# A nanobody against a Cyclophyllidea peptidylprolyl isomerase

The target is a peptidylprolyl isomerase from the tapeworm order Cyclophyllidea, possibly one domain of a larger protein. Its site is an aromatic pocket bordered by loops, and the binder is a 121-residue nanobody.

Target sequence: MLLTLAVGLVCVAGLNAEKLKEVEVEILGVPCRKFVQKGDYVHVFYVGRLYESKKQFDSNVGGEPIRITVGGGQVIAGWEEGLVGTCEGERRRLRIPSSMGYGARGYGDLIPPDSDLEFDIEVVRIDKRKEEF

Starting nanobody: QVQLVESGGGLVQAGGSLRLSCTASGYTLSSSDVAWYRQAPGKERELVAAITSSGSTNYADSVKGRFTISRDNTKNTVSLQMDSLKPEDTAVYYCNAAKWGKYSPVLIEFWGQGTQVTVSS

Predicted structure:
């Protein structure tokens, strides 16, 4: 199983039009200016599948994103863990052990007991929570 | 306000039986998955039995064949019949109801305050 992003190293700011003196590395991805922290409200699209069979059990793609508060106990534990640090606009695949999903009980008739899960998520918007002192 | 109230706990000798009941107020159990969990002193809370809104059941291996979960939607009640009780079944038993909403990652669940079951040898 793989892997892994290769991320290039530091961009050197501001070279003039003269001949290059050193290797310049520019990361051509979208900069992560805004990332999920506990307490944030996030807008998320997802596709959920049983990990072993890959059978899709749920999705909100094609509708409205869900809005949830991260760290407030509103979602399964695997989502709480997997959302922290996600950049606005980033897609992630979460592989969630059953103990951080629906556990031994399962989820109605949709997800059997002791099912590991796989979610593709996209955080389309992050509303930062106000700080309190 | 939603409340789940457990009843039927108590002291019983090994080999005996108890019937626990969980009744909801402010909430309709017929649309929910309902489960019984138990927690013995010094141990993690564990699933004992569950029943889905469609009637499918699931049991922990340690209680299969001895415990039966059932639903009575006319009384808004879920029961756990516990037969052939063992000292190892001694614990606080909790009722849990989970409502499955439009979005699967979202948790909507409620807990009762628990009822003590003590099985003496």
């Amino acid at each position: 199983m793989l892997l892994t992003l290769a991320v290039g190293l530091v961009c050197v700011a501001g070279l003039n039009a003269e001949k290059l003196k050193e290797v310049e590395v520019e990361i051509l991805g979208v900069p992560c200016r805004k990332f999920v922290q506990k307490g944030d409200y996030v807008h998320v699209f997802y596709v959920g599948r049983l990990y072993e069979s890959k059978k899709q059990f749920d999705s909100n793609v094609g509708g409205e994103p869900i809005r949830i508060t991260v760290g407030g106990g509103q979602v399964i534990a695997g989502w709480e863990e997997g959302l922290v640090g996600t950049c606005e606009g980033e897609r992630r695949r979460l592989r969630i052990p059953s103990s951080m999903g629906y556990g031994a009980r399962g989820y109605g008739d949709l997800i059997p007991p002791d099912s590991d899960l796989e979610f593709d998520i996209e955080v389309v918007r992050i509303d930062k929570r106000k700080e309190e002192f | 306000q939603v409340q789940l109230v457990e009843s039927g706990g108590g002291l019983v000798q090994a080999g005996g039986s108890l019937r626990l009941s969980c009744t909801a107020s402010g909430y309709t159990l017929s649309s929910s998955d309902v489960a019984w969990y138990r927690q013995a002193p010094g141990k993690e809370r564990e699933l004992v039995a569950a029943i889905t809104s469609s009637g499918s059941t699931n049991y922990a291996d340690s209680v299969k064949g001895r415990f039966t979960i059932s639903r009575d939607n006319t009384k808004n009640t879920v029961s756990l019949q516990m037969d052939s009780l063992k000292p190892e079944d001694t614990a606080v038993y909790y009722c849990n109801a989970a409502k499955w909403g439009k979005y699967s990652p979202v948790l909507i669940e409620f807990w009762g305050q628990g009822t003590q079951v003590t099985v003496s040898s």

All structures and outcomes here are computed predictions, untested by experiment. Numbering is sequential along each chain and follows no antibody scheme.

The target's Y46, W79 and F119 line the pocket, with F57, D58, I66 and the Q74–I76 stretch around it. The nanobody's CDR3 reaches inside, while CDR1, CDR2 and the framework meet the target's G101–P113 loop. Mutations are always in the binder, and each variant is compared with the parent sequence, the best design so far.

## The CDR3 tip and its surroundings

The first variant combines Y103→L and S104→H in CDR3. Y103 lies against the target's Y46, N60 and I66, while S104 touches target F57 and Y107 and hydrogen-bonds to D58 and Y102. It scores far below the parent, with no reliable pose. Leucine may cover too little surface, or histidine may crowd the pocket.

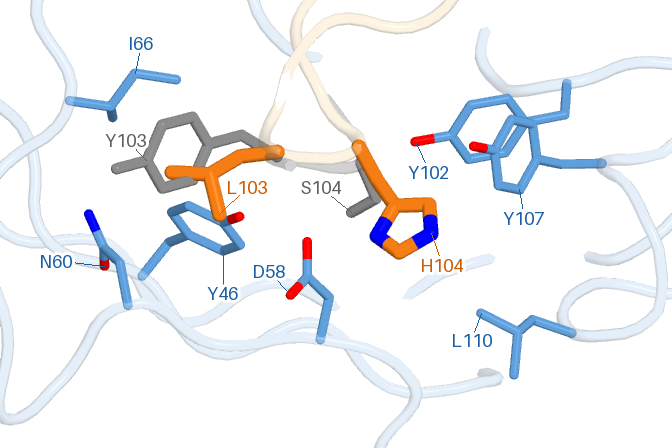
S104→H and Y103→L near target Y46, D58 and Y107, with old side chains gray, new ones orange and target residues blue. Here and below, any dashes link polar atoms that lie close in one sampled model; the discussion ignores those that don't recur across predictions.

Next come A35→M in CDR1, S56→G in CDR2 and G101→L in CDR3. A35 and G101 only graze target R105 and Y107, respectively, and S56 hydrogen-bonds to target D109. Computed binding drops sharply, and the binder has no dependable placement. Both enlarged positions may be short of room, and glycine removes a hydrogen-bonding hydroxyl.

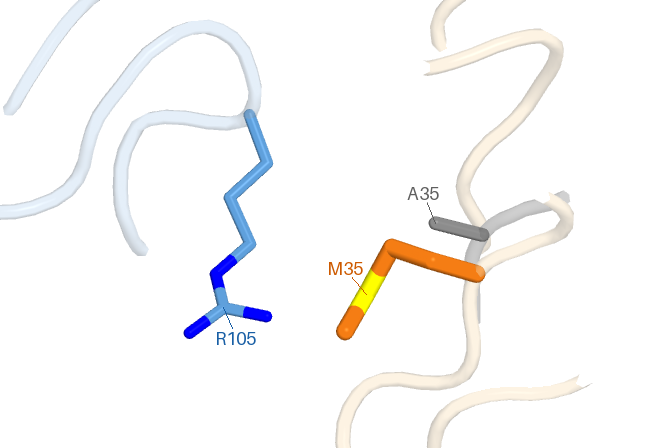
A35→M beside target R105.

W100→E, S104→P and V106→L all fall in CDR3. W100 rests on target Y107 and G108, S104 bonds to target D58 and Y102, and V106 brushes target Q74 and V75. The modelled interface deteriorates badly, leaving no trustworthy pose. Proline lacks a backbone NH to donate, and glutamate puts charge on an aromatic contact, so either could be responsible.

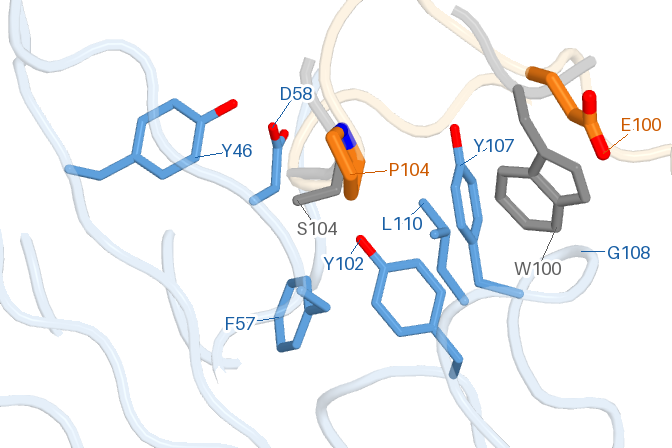
S104→P and W100→E with target F57, D58, Y107 and G108.

Another variant carries N58→H in CDR2, plus A98→L and S104→I. N58 bonds to the backbone of target A104 and touches P113, A98 barely reaches target R105, and S104 offers its hydroxyl to target D58. This one scores above the parent and replaces it.

H58 keeps only the P113 contact, but L98 now packs against target Y102, R105 and Y107. I104 retains both backbone bonds and adds packing on target Y102, and binder D33 gains a backbone bond to R105. Extra nonpolar packing plausibly outweighs the lost polar contacts, though no mutation is tested alone.

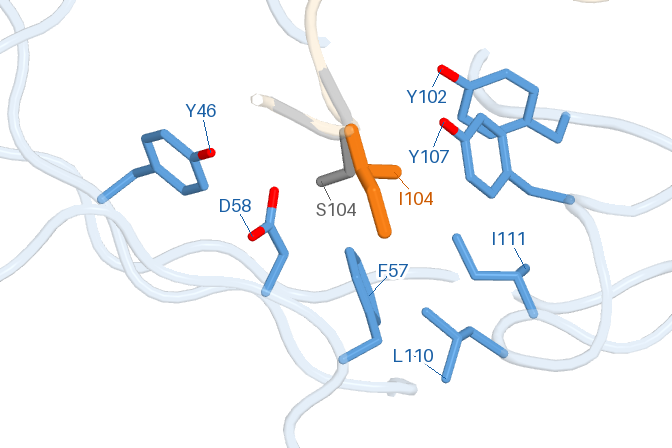
S104→I among target F57, D58, Y102 and Y107.

## The target's R105 loop

D33→E in CDR1 and S54→P in CDR2 accompany Y103→S. D33 bonds to target R105 and G108, S54 to target D109, and Y103 covers target Y46, N60 and I66. Computed binding falls steeply, with no settled pose. Serine gives up a broad ring, and the other mutations may disturb bonds to the loop.

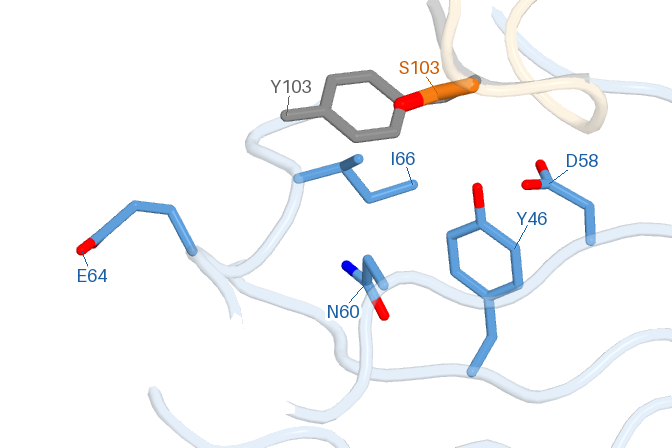
Y103→S near target Y46, N60 and I66.

S56→I, N96→Q and E109→Y follow. In this parent, S56 hardly meets target D109, N96 in CDR3 hydrogen-bonds to target R105, and E109 has no persistent partner. The variant scores far lower and cannot be placed with confidence. The longer glutamine may misalign the bond to R105, though the other two mutations could also matter.

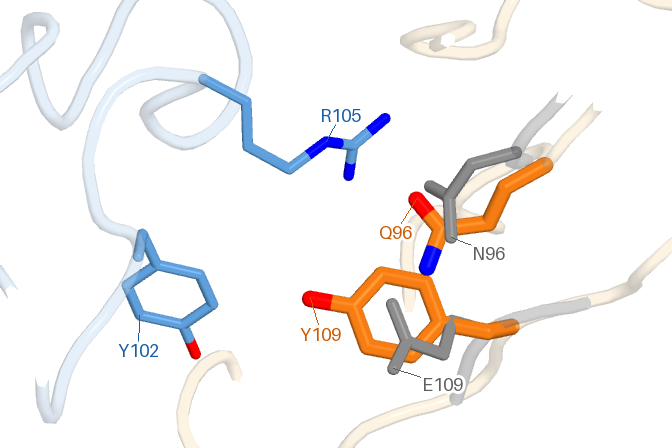
N96→Q and E109→Y near target Y102 and R105.

H58→W and G101→V enlarge a histidine that rests on target P113 and a glycine whose backbone bonds to target Y107. The modelled interface deteriorates greatly. W58 keeps P113 and adds packing and a backbone bond at target A104, and binder I104 reaches target L110, but V101 loses the Y107 bond. The CDR3 turn may need glycine's flexibility, which would also fit the earlier leucine there.

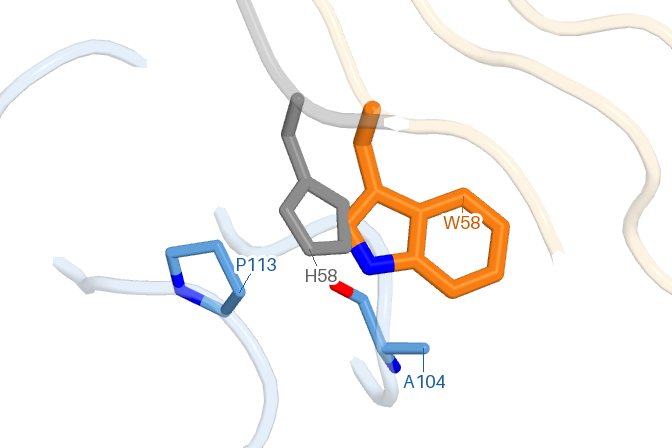
H58→W beside target A104 and P113.

## CDR3 along the pocket rim

N96→S, V106→F and L107→K come together. N96 bonds to target R105, and V106 skims target I66, Q74, V75 and Y102. L107 touches target V75 and pairs backbones with Q74. Computed binding goes up, making this the parent sequence.

S96 bonds to R105 through both backbone and side chain. F106 packs on I66, Q74 and V75, with a backbone bond to Y102. K107 keeps the Q74 pairing, lies along target I76 and Y102, and bonds to the backbone of target G101. Binder Y37 and H58 gain contact with R105, and binder I108 with Q74, while L98 loses Y102. Fuller coverage of the rim and a better hold on R105 probably both help.

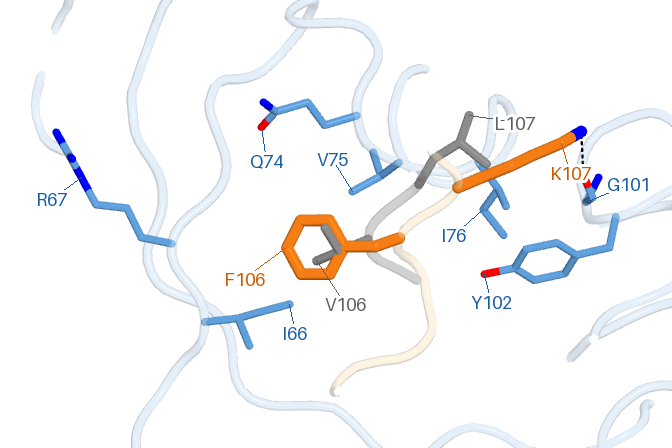
L107→K and V106→F with target I66, Q74, V75, I76, G101 and Y102.

A35→D and K107→Q alter an alanine just touching target R105 and the lysine that reaches target G101. The result scores well below the parent, without a credible pose. Glutamine may be too short for that backbone bond, and aspartate may be costly to bury even near an arginine.

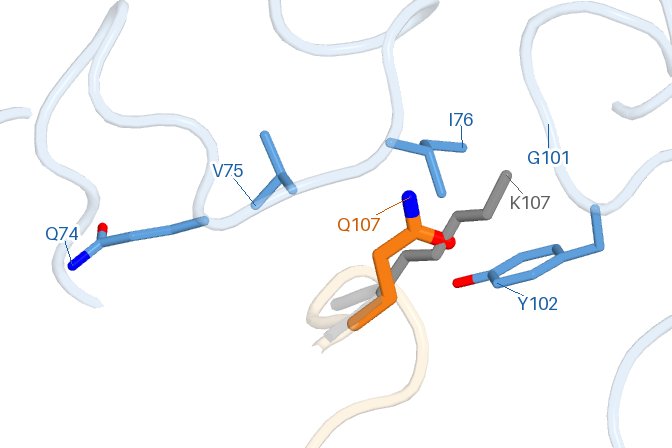
K107→Q near target Q74, I76, G101 and Y102.

L98→A, F106→V and K107→L restore three starting residues. L98 packs on target R105 and Y107, F106 on target I66, Q74 and V75, and K107 on target I76 and Y102. Computed binding plunges, and no firm pose emerges. Each restored residue is tolerated in the starting design, so the loss likely reflects their combined packing and the changed context.

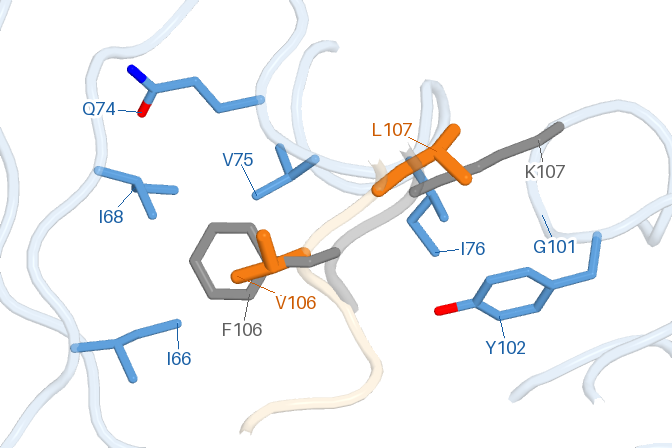
K107→L and F106→V with target I66, V75, I76 and G101.

## The pocket and its aromatic walls

In the variant with H58→Y and I104→V, the outgoing histidine bonds to target A104 and touches R105 and P113. The isoleucine sits among target F57, D58, Y102, Y107 and L110. The modelled interface deteriorates markedly. Y58 retains only P113, while V104 loses L110 but keeps the rest and adds a backbone bond to Y102. Reduced packing may contribute, but these modest changes hardly explain so large a drop.

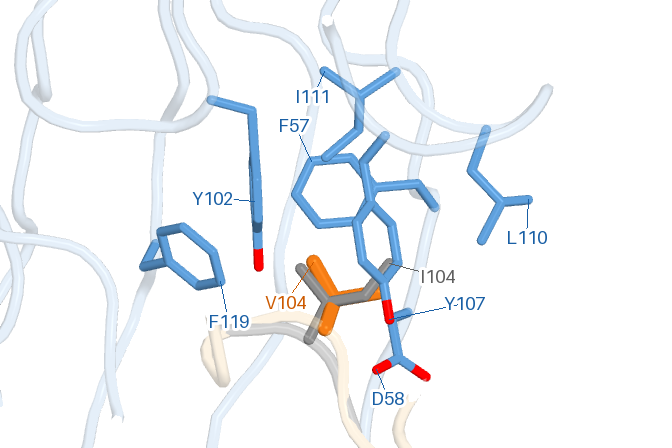
I104→V among target F57, Y102, Y107 and L110.

L98→F and Y103→I exchange aliphatic and aromatic character. L98 lies on target R105 and Y107, and Y103 on target Y46, N60 and I66. This pairing scores far below the parent and yields no convincing pose. A rigid ring may not fit at 98, and isoleucine may not span the surface at 103.

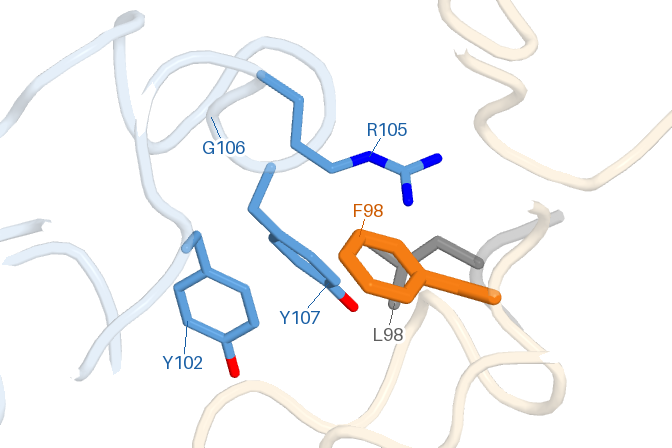
L98→F beside target Y102, R105 and Y107.

S96→Y, L98→Y and Y103→F change two residues that contact target R105 and the tyrosine beside target N60. Computed binding goes down heavily, and the binder's position is unresolved. Two new rings could crowd R105, so the variant says little about whether Y103 needs its hydroxyl.

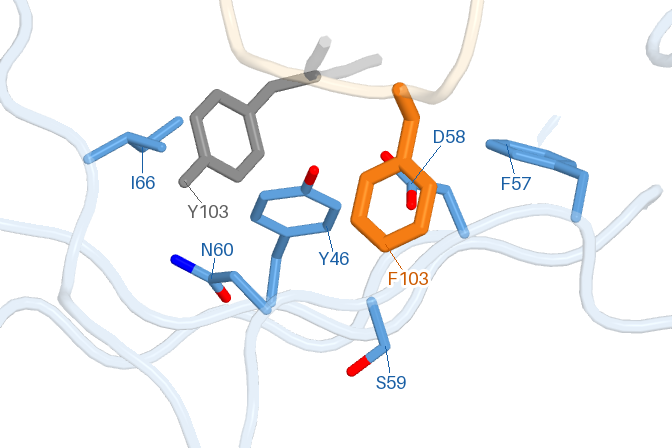
Y103→F near target Y46, N60 and I66, with the variant laid onto the earlier design's pose.

## The target's Y107–D109 segment

S56→T and W100→L act on a serine scarcely touching target D109 and a tryptophan resting on target Y107 and G108. The modelled interface improves greatly, and both mutations pass into the parent sequence.

T56 hydrogen-bonds to D109, and L100 keeps both of tryptophan's partners. Binder H58 loses its A104 bond and R105 contact, and binder I108 leaves Q74. Threonine may hold its hydroxyl more steadily and leucine may fit with less strain, but the contacts do not account for the size of the gain.

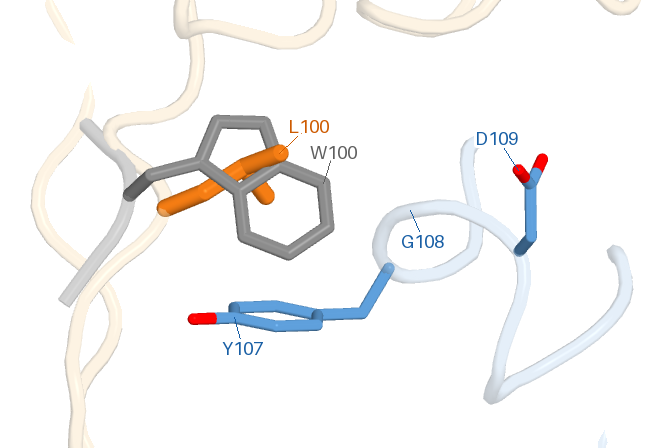
W100→L with target Y107, G108 and D109.

## The I66–V75 patch and the pocket floor

S96→R and F106→Y replace the serine bonded to target R105 and the phenylalanine now covering target I66, I68, Q74 and V75. The variant scores much lower, with no reliable placement. Arginine brings bulk and like charge beside R105, while tyrosine may push a hydroxyl into a nonpolar patch.

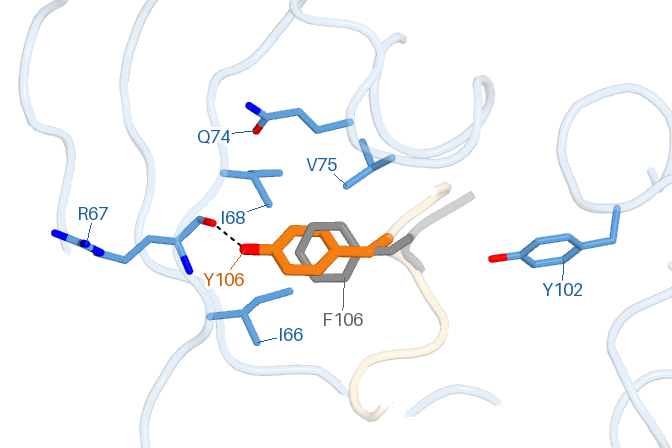
F106→Y near target I66, I68, Q74 and V75.

A35→S and S54→W join F106→W. A35 grazes target R105, S54 bonds to target D109, and F106 fills the same patch. Computed binding declines steeply. S35 still only grazes R105, and W54 loses the D109 bond. W106 keeps Q74 and its backbone bond to target Y102 but leaves I66, I68 and V75, suggesting that the larger ring cannot seat there.

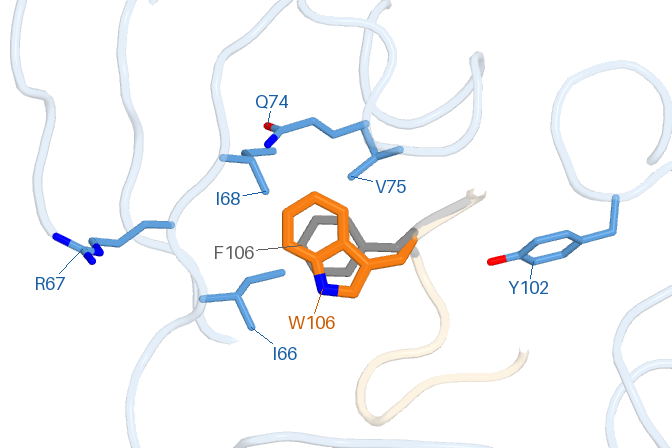
F106→W near target I66, I68, Q74 and V75.

Y103→M and P105→S alter the CDR3 tip. Y103 covers target Y46, N60 and I66, while P105 nestles against target Y46, W79 and F119 and pairs backbones with I76. The modelled interface suffers badly. M103 loses N60, and S105 keeps only W79 and the I76 bond. Binder T56 also loses D109, and I104 stops packing on target Y102. Serine probably leaves the aromatic pocket underfilled.

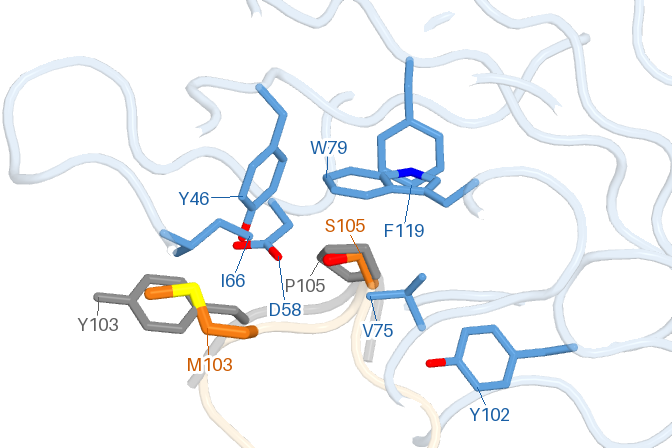
P105→S and Y103→M with target Y46, I66, W79 and F119.

I104→P and F106→T replace the residues flanking that proline. I104 packs on target F57, D58, Y102 and Y107, with backbone bonds to D58 and Y102, and F106 covers target I66, I68, Q74 and V75. The variant lands far below the parent. P104 loses the D58 bond and Y102 packing, T106 keeps only its backbone bond to Y102, and binder T56 releases D109. Proline's missing NH and threonine's small, polar side chain are the likely causes.

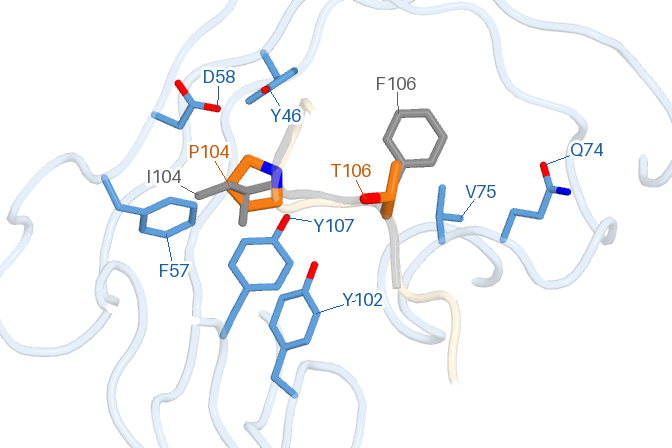
I104→P and F106→T with target F57, D58, V75 and Y102.

## What the target favors

The best design carries N58→H, A98→L, S104→I, N96→S, V106→F, L107→K, S56→T and W100→L. It scores far above the start, with a confidently predicted interface.

Final nanobody: QVQLVESGGGLVQAGGSLRLSCTASGYTLSSSDVAWYRQAPGKERELVAAITSSGTTHYADSVKGRFTISRDNTKNTVSLQMDSLKPEDTAVYYCSALKLGKYIPFKIEFWGQGTQVTVSS

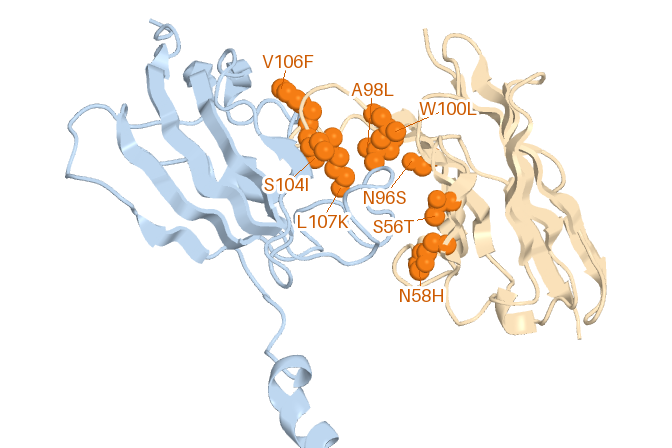
The whole final complex, with the target pale blue, the binder pale orange and side chains that differ from the start as orange spheres.

The predictions favor a CDR3 that fills the pocket with closely fitted, mostly nonpolar side chains. Binder P105 sits against target Y46, W79 and F119, with Y103 over target Y46, N60 and I66, I104 among target F57, Y102 and Y107, and F106 on the I66–V75 patch. K107 adds a long reach to the backbone of target G101. The CDR3 backbone bonds to target D58, Q74, I76 and Y102 are worth preserving.

Along the target's loop, the models prefer a small polar S96 at R105, leucines at 98 and 100 against Y107, and a flexible glycine at 101. Binder S54 and T56 offer hydroxyls to target D109, and H58 rests on target P113. In the final model, binder D33 bonds to target G108, while Y37, L47 and a salt bridge from E109 help hold target R105.

The predictions argue against proline at binder position 104, replacing Y103, P105 or G101, rings larger than phenylalanine at 106, and aromatic or positively charged bulk at 96 and aromatic bulk at 98. Every variant changes several residues, so these preferences are inferences from combinations.